A nanobody against an MSMEG_0570 family protein, one mutation at a time

Our target was an MSMEG_0570 family protein from Prosthecobacter, and the binder was a nanobody.

Target sequence, possibly one domain of the full protein: MPAVHYTVELPDGTRRQCYSPSTVIHDHFKKGEVMPMKDFITRSRTALNAASERVRQRFGFACSSAMDQLSEIEGWGRSYPADQTVRIISL

Starting nanobody: DVQLVESGGGLVQPGGSLRLSCAASGDVSSIIEMGWYRQAPGKQRELVATISKRGYTNYADSVKGRFTISRDNAKNTVYLQMNSLRPEDTAVYYCNALAYSYDKDLQLYWGQGTLVTVSS

Here is the predicted structure of the unmutated complex.
């Protein structure tokens, strides 16, 4: 099960590298996509919970690293207005 | 590959404390998460605690408030501080690491275990 690193651009132009322990992230984002922060949070929650569940099914435990990444992303929701945009730079 | 060596197990009275250590070596930069599991005789191996590279932790309900997982990135070592130990905590404790393989696939590596016995 390959891990996926992906990079996003936050509304202020800051680029952050993100991590998923599963390729399921490709089902939720595409390179070049632009979306409101609130949509990015919601889709990230769905995707990273699914990725954590795949780790749990394979290895018997939820992936703390997936939840760590989700926690960071949810924190961005408190730092940026919900209607400002996030761009998927690479995936 | 990643190699894991546990230490710190032993015999302790109920209510006592132990600190387990797990030293990682080899391709340590590929590790994304480490954890502790335990297996009592005749039981399935069960989660105790995990910690991500950046310090995000997860605990089994049975150990919350009594056990603390931590890591020292400079030593590539994770610790399990076990307080208020009970007889039901008696088990072989295994360290594991979730890490990238050569082909960027996730692999789970296990140590050989350290015995903790909690008995009067």
């Amino acid at each position: 099960m390959p891990a996926v690193h992906y990079t996003v651009e936050l509304p202020d132009g800051t680029r952050r590298q993100c991590y998923s322990p599963s390729t399921v992230i490709h089902d939720h984002f595409k390179k070049g996509e632009v979306m409101p922060m609130k949509d990015f949070i919601t889709r990230s929650r769905t995707a990273l919970n699914a990725a954590s569940e795949r780790v749990r099914q394979r290895f018997g435990f939820a992936c703390s690293s997936a939840m760590d990444q989700l926690s960071e992303i949810e924190g961005w929701g408190r730092s940026y207005p919900a209607d400002q945009t996030v761009r998927i730079i690479s995936l | 590959d990643v190699q894991l060596v546990e230490s710190g197990g032993g015999l302790v009275q109920p209510g006592g404390s132990l600190r387990l250590s797990c030293a990682a070596s080899g391709d340590v930069s590929s590790i994304i998460e480490m954890g502790w599991y335990r297996q009592a005789p005749g039981k399935q191996r069960e989660l105790v605690a995990t910690i991500s590279k950046r310090g995000y932790t997860n605990y089994a309900d049975s150990v919350k408030g009594r056990f603390t997982i931590s890591r020292d990135n400079a030593k590539n070592t994770v610790y399990l501080q076990m307080n208020s130990l009970r007889p039901e905590d008696t088990a072989v404790y295994y360290c594991n690491a979730l890490a990238y393989s050569y082909d960027k696939d996730l692999q789970l590596y296990w140590g050989q275990g350290t015995l903790v016995t909690v008995s009067s």

Residues are numbered sequentially along each chain, not by an antibody scheme. The structures were predicted, and every outcome came from comparing a model's scores for those predicted interfaces; nothing here was measured at the bench.

The first design carried a single mutation in CDR3, L98M, and its predicted binding was weaker than the parent's. In the parent, binder L98 sat against F59, on a helix of the target. The model could not settle on a placement for M98. Both side chains are nonpolar, so greasiness alone was not enough here; methionine's greater flexibility may have made a steady fit harder. The parent kept L98.

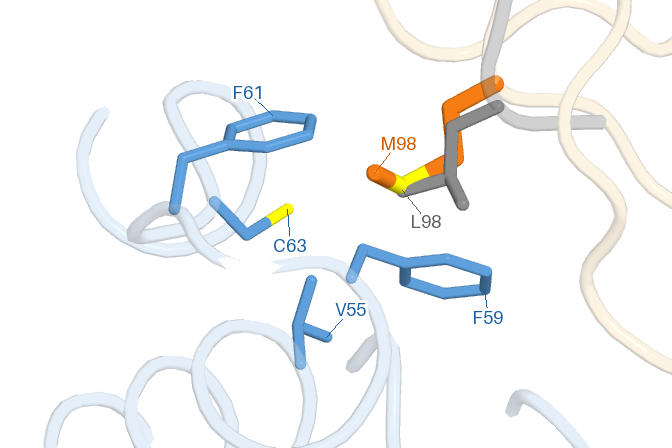
Close-up of L98M, with the old side chain in gray, the new one in orange and target residues V55, F59, F61 and C63 in blue. Each close-up shows one of several predicted models, with close polar atoms joined by dashes; the text follows the consensus of the predictions, so the two can differ.

The second design paired E33D in CDR1 with Y100T in CDR3, and its modelled interaction was about as strong as the parent's. E33 had touched C63 and S64 and hydrogen-bonded to S65 and to the backbone of S64 and S65. D33 kept the two contacts and the bond to the S64 backbone, but lost the bonds to S65. Y100 had rested on A3, H5 and Y19, whereas the smaller T100 only grazed A3 and Y19. Elsewhere, binder Y56 picked up S71. Because the mutations came together, we could not tell whether neither mattered or one offset the other. Neither was carried forward.

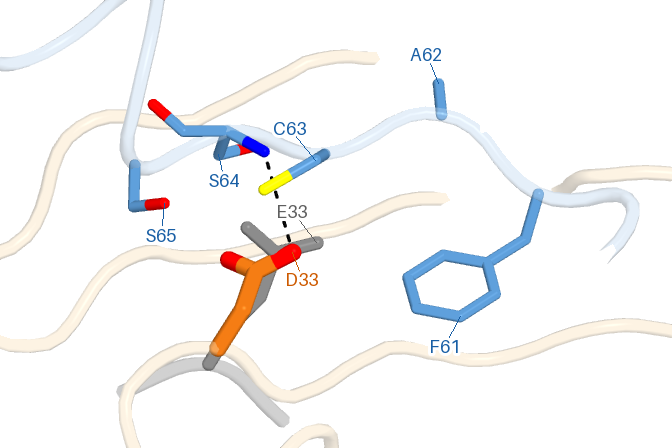
Close-up of E33D, with target residues F61, A62, C63, S64 and S65.

Next came a triple: S52K in CDR2, with Y100I and L106V in CDR3. It ranked lower than the parent. S52 had hydrogen-bonded to D68 and touched S64 and S65; Y100 had covered A3, H5 and Y19; L106 had packed against P21 and F59, while its backbone bonded to M1 and R58. None of the three replacements found a reliable position in the model. Lysine could in principle have paired with the acidic D68, but no such pairing was seen. The loss belonged to the trio, and the parent stayed as it was.

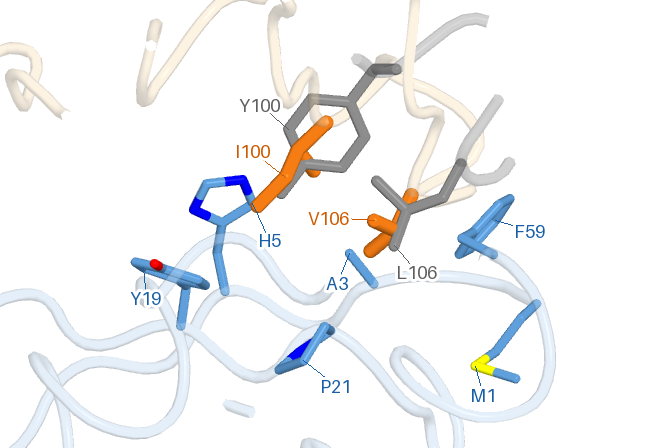
Close-up of Y100I and L106V, with target residues M1, A3, H5, Y19, P21 and F59.

Another triple followed: Y56F in CDR2, with L98F and Y100E in CDR3. Its predicted binding was much stronger, and all three mutations were carried forward into a new parent. F98 reached V55, F59, A62 and C63, where L98 had met only F59. E100 gave up A3 and Y19 but gained a hydrogen bond to H5. F56 kept D68 and let go of S64 and M67. Some bonds from I32 and E33 to S65 were lost too. A likely reason for the gain is that the broad, nonpolar phenylalanine suited the greasy patch around F59, though this design could not separate it from its two partners.

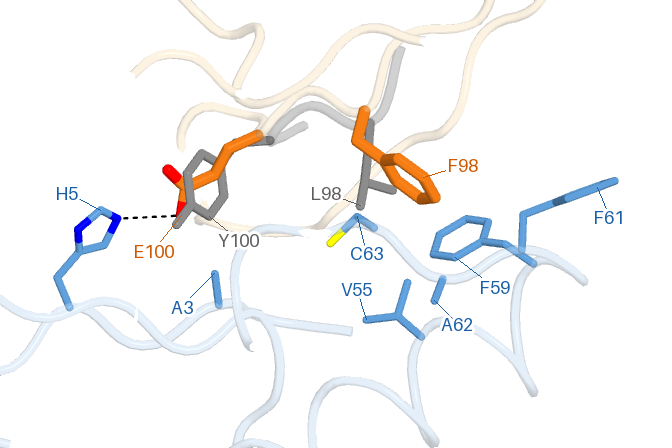
Close-up of L98F and Y100E, with target residues A3, H5, V55, F59, F61, A62 and C63.

On that parent we tried L106S alone, and the modelled interaction became much weaker. L106 had been lying against V55 and F59. S106 had no dependable placement, and a small polar side chain probably could not replace leucine's nonpolar bulk there. With only one mutation in play, the loss could be assigned to it. L106 stayed.

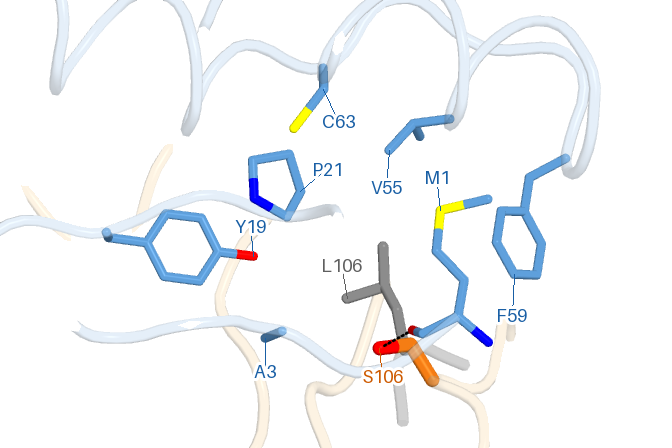
Close-up of L106S, with target residues M1, A3, Y19, P21, V55, F59 and C63.

E33D then returned, this time by itself, and it was computed to be favorable. It joined the parent. D33 kept everything E33 had been doing: contact with C63 and S64, and hydrogen bonds to S64 and its backbone. The differences lay next door in CDR2, where S52 touched D68, R54 bonded to the D68 backbone and F56 reached M67. Perhaps the shorter acid held the same partners while letting its neighbours sit closer.

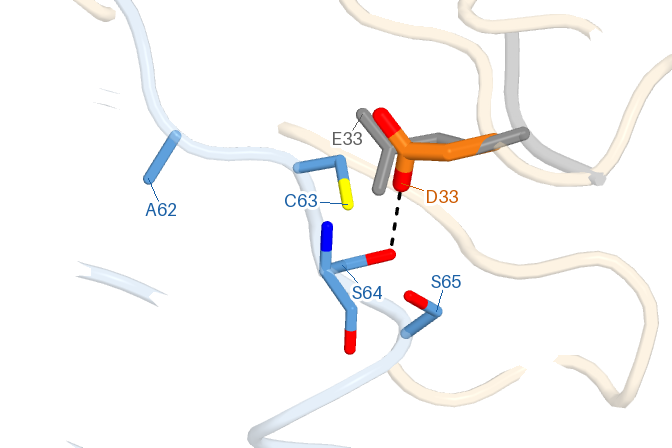
Close-up of E33D, with target residues A62, C63, S64 and S65.

The next design changed two acids in CDR3, D103S and D105P, and its predicted binding was much weaker. D103 had only brushed P2, and S103 held on to nothing. D105 had done more, with a salt bridge to R58 and a hydrogen bond to the M1 backbone; P105 merely skimmed M1. Losing the negative charge facing R58 is the plainest explanation, but the pair was not split. D33 also shifted, trading C63 for F61 and its S64 side-chain bond for bonds to S65. Both aspartates stayed in the parent.

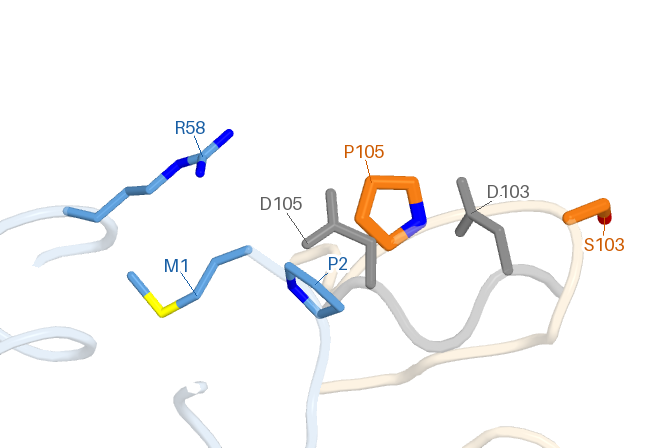
Close-up of D103S and D105P, with target residues M1, P2 and R58.

D33N was a fine probe, because asparagine is nearly the same size as aspartate but uncharged. It ranked lower than the parent. N33 kept C63 and a hydrogen bond to S64, but lost its packing on S64 and the bond to that residue's backbone. New hydrogen bonds appeared from I32, Y37 and T50, yet they did not rescue the design. The result suggests that the negative charge itself was useful at this spot. D33 was retained.

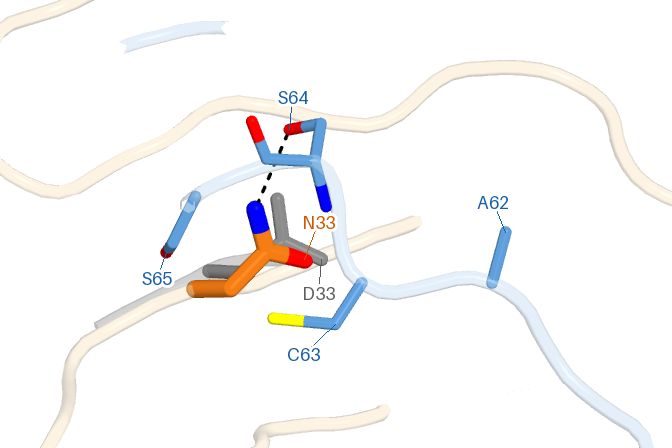
Close-up of D33N, with target residues A62, C63, S64 and S65.

For K104N in CDR3, the predictions showed essentially no change. K104 had met the target through paired backbone hydrogen bonds with A3, and N104 made the same ones. That fits a position where the backbone was doing the work and the lysine side chain added little. The parent kept K104.

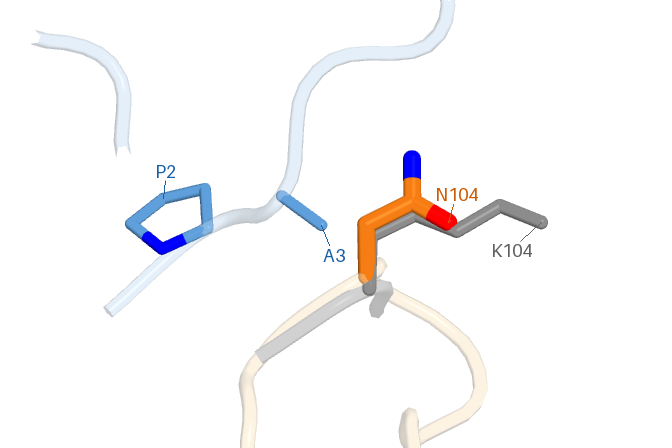
Close-up of K104N, with target residues P2 and A3.

F56Y put back the tyrosine of the starting nanobody, and it too left the predicted strength about where it was. Both side chains lay against M67, D68 and S71. There were small shifts elsewhere: R54 gained contact with D68, and L106 lost P21. The ring seemed to be what this position used, with the hydroxyl making little difference. It also hints that Y56F was not the main source of the earlier large gain. F56 remained.

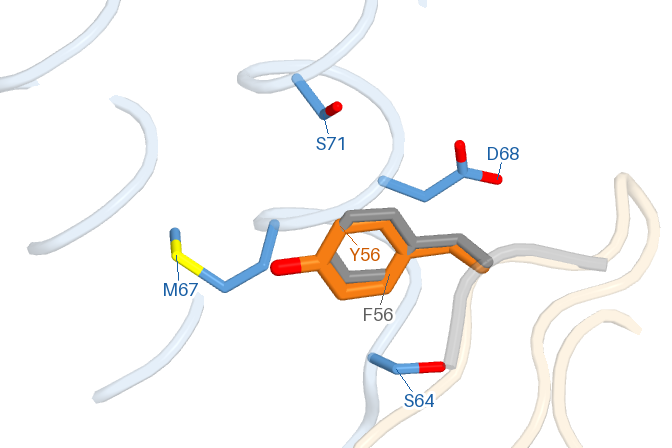
Close-up of F56Y, with target residues S64, M67, D68 and S71.

F98D and D103P, both in CDR3, came together, and the modelled interaction got much weaker. F98 had been nestled among V55, F59, A62 and C63, while D103 had just a light touch on P2. Neither new side chain could be placed with confidence. A charged aspartate is a poor match for such a nonpolar patch, which is a probable reason, although the proline may have contributed. Neither mutation was kept.

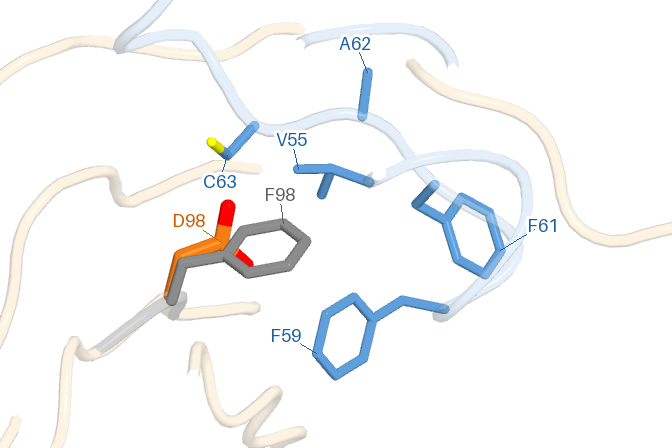
Close-up of F98D, laid onto the earlier design's pose, with target residues V55, F59, F61, A62 and C63.

T50Q and S52R, two neighbours in CDR2, were computed to be strongly unfavorable. Q50 actually gained, with a hydrogen bond to the A62 backbone and contact with S64. R52 still touched D68 but lost the hydrogen bond to it, as well as a backbone bond to S64. Meanwhile R54 lost its salt bridge with D68. A second arginine may have crowded or competed with R54 for the same acid. The parent kept T50 and S52.

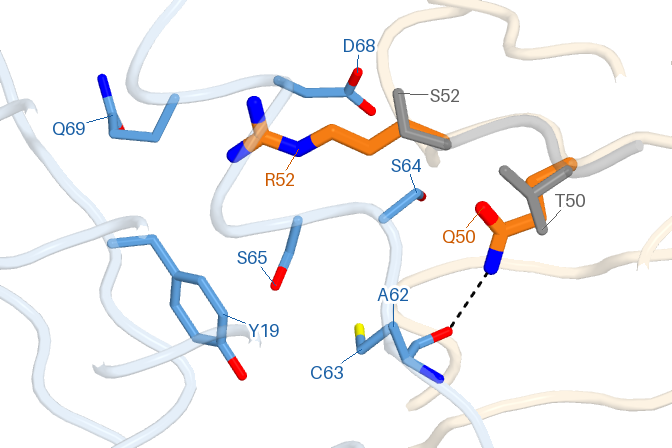
Close-up of T50Q and S52R, with target residues Y19, A62, C63, S64, S65, D68 and Q69.

With S52G in CDR2 and L108N in CDR3, predicted binding was again much weaker. G52, having no side chain to offer, lost the hydrogen bond to D68 and barely met S64, S65 and D68. N108 moved from F59 to F61. R54's salt bridge with D68 vanished as well, while D33 gained bonds to S65. Losing serine's small polar group is a reasonable suspect, but L108N could share the blame. Both original residues stayed.

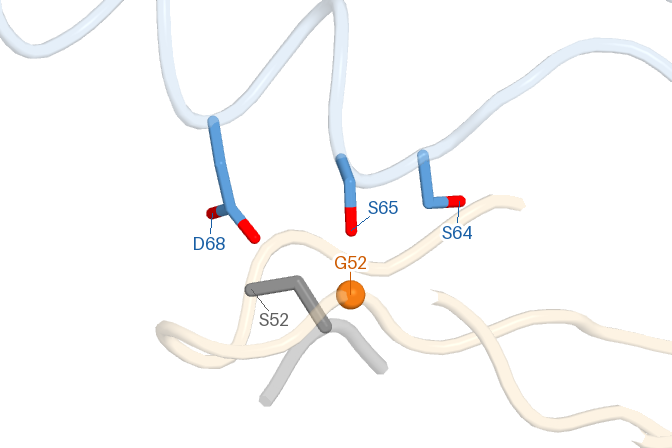
Close-up of S52G, with target residues S64, S65 and D68.

F98Y and L106Y placed two tyrosines in CDR3, and the design ranked far lower than the parent. F98 had filled the patch formed by V55, F59, A62 and C63, and L106 had covered P21 and F59. Neither tyrosine settled into a trustworthy position. Each brought a polar hydroxyl into largely nonpolar surroundings, which may explain the result, though the two were never tested apart. F98 and L106 stayed.

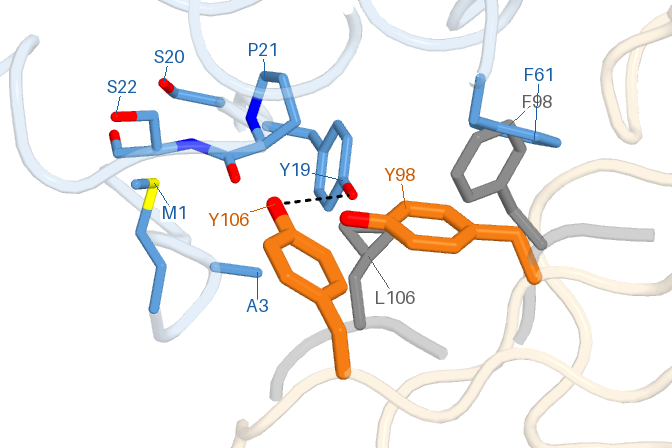
Close-up of F98Y and L106Y, with target residues M1, A3, Y19, S20, P21, S22 and F61.

N58I in CDR2 was combined with K104H in CDR3, and the modelled interaction got much stronger. Both mutations entered the parent. N58 had made no steady contact, whereas I58 packed against A62, S64 and M67. H104 preserved the backbone bonds with A3 and added side-chain contact with it. New nonpolar contact from I58 is the likelier source of the gain, but the pair was not separated. D33 also turned toward F61 and S65, giving up C63.

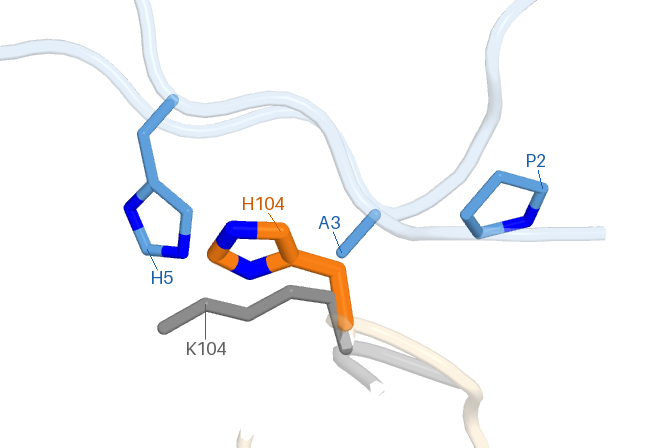
Close-up of K104H, with target residues P2, A3 and H5.

The last design was D105E, in CDR3, and its predicted binding matched the parent's. D105 by this point only grazed P2. E105 packed on P2 and hydrogen-bonded to the M1 backbone, yet these additions brought no computed benefit, and the contacts do not tell us why. The charge was the same in both, and D105 stayed.

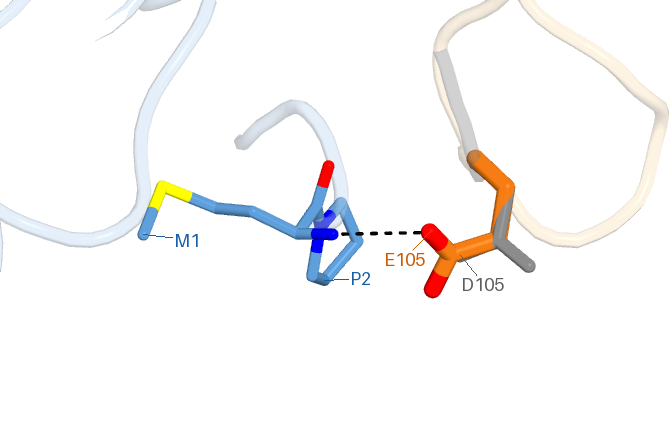
Close-up of D105E, with target residues M1 and P2.

The best design was therefore the parent of that last comparison, carrying E33D, Y56F, N58I, L98F, Y100E and K104H. Its predicted binding was much stronger than the starting nanobody's.

Final nanobody: DVQLVESGGGLVQPGGSLRLSCAASGDVSSIIDMGWYRQAPGKQRELVATISKRGFTIYADSVKGRFTISRDNAKNTVYLQMNSLRPEDTAVYYCNAFAESYDHDLQLYWGQGTLVTVSS

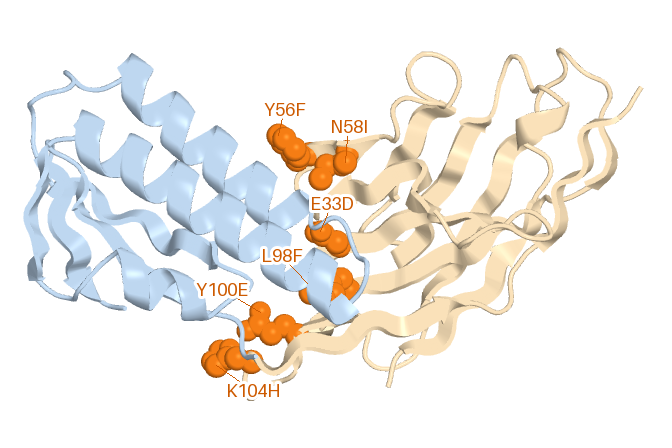
The whole final complex, with the target in pale blue, the binder in pale orange and the side chains that differ from the start as orange spheres.

So what did this target want, according to the predictions? At its center they favored a nonpolar CDR3 surface against V55, F59 and the loop through C63. Position 98 was best served by phenylalanine; methionine alone was worse, and aspartate and tyrosine failed in pairs. Position 106 wanted leucine: serine alone was very costly, and valine and tyrosine appeared only in weaker combinations. L108 lay on the same greasy surface, and its one replacement, asparagine, came in a poor pair.

Around S64, S65 and D68, they favored small, well-matched polar groups. Position 33 wanted an acid, preferably aspartate, and not its neutral twin asparagine. Position 52 looked best as serine, since lysine, arginine and glycine all sat in weaker designs, though never alone. R54 was never mutated, but its salt bridges with D68 and E72 are worth protecting. Position 56 accepted phenylalanine or tyrosine, and isoleucine at 58 looked promising beside A62 and M67.

At the target's first few residues, glutamate at 100 was a good partner for H5, with its credit still shared. Position 104 worked mainly through its backbone, so its side chain seemed negotiable. Position 105 tolerated either acid, while proline there, tested only with D103S, is best avoided. In short, the predictions favor keeping the center greasy, placing acids near S64 and H5, and leaving D68 to S52 and R54.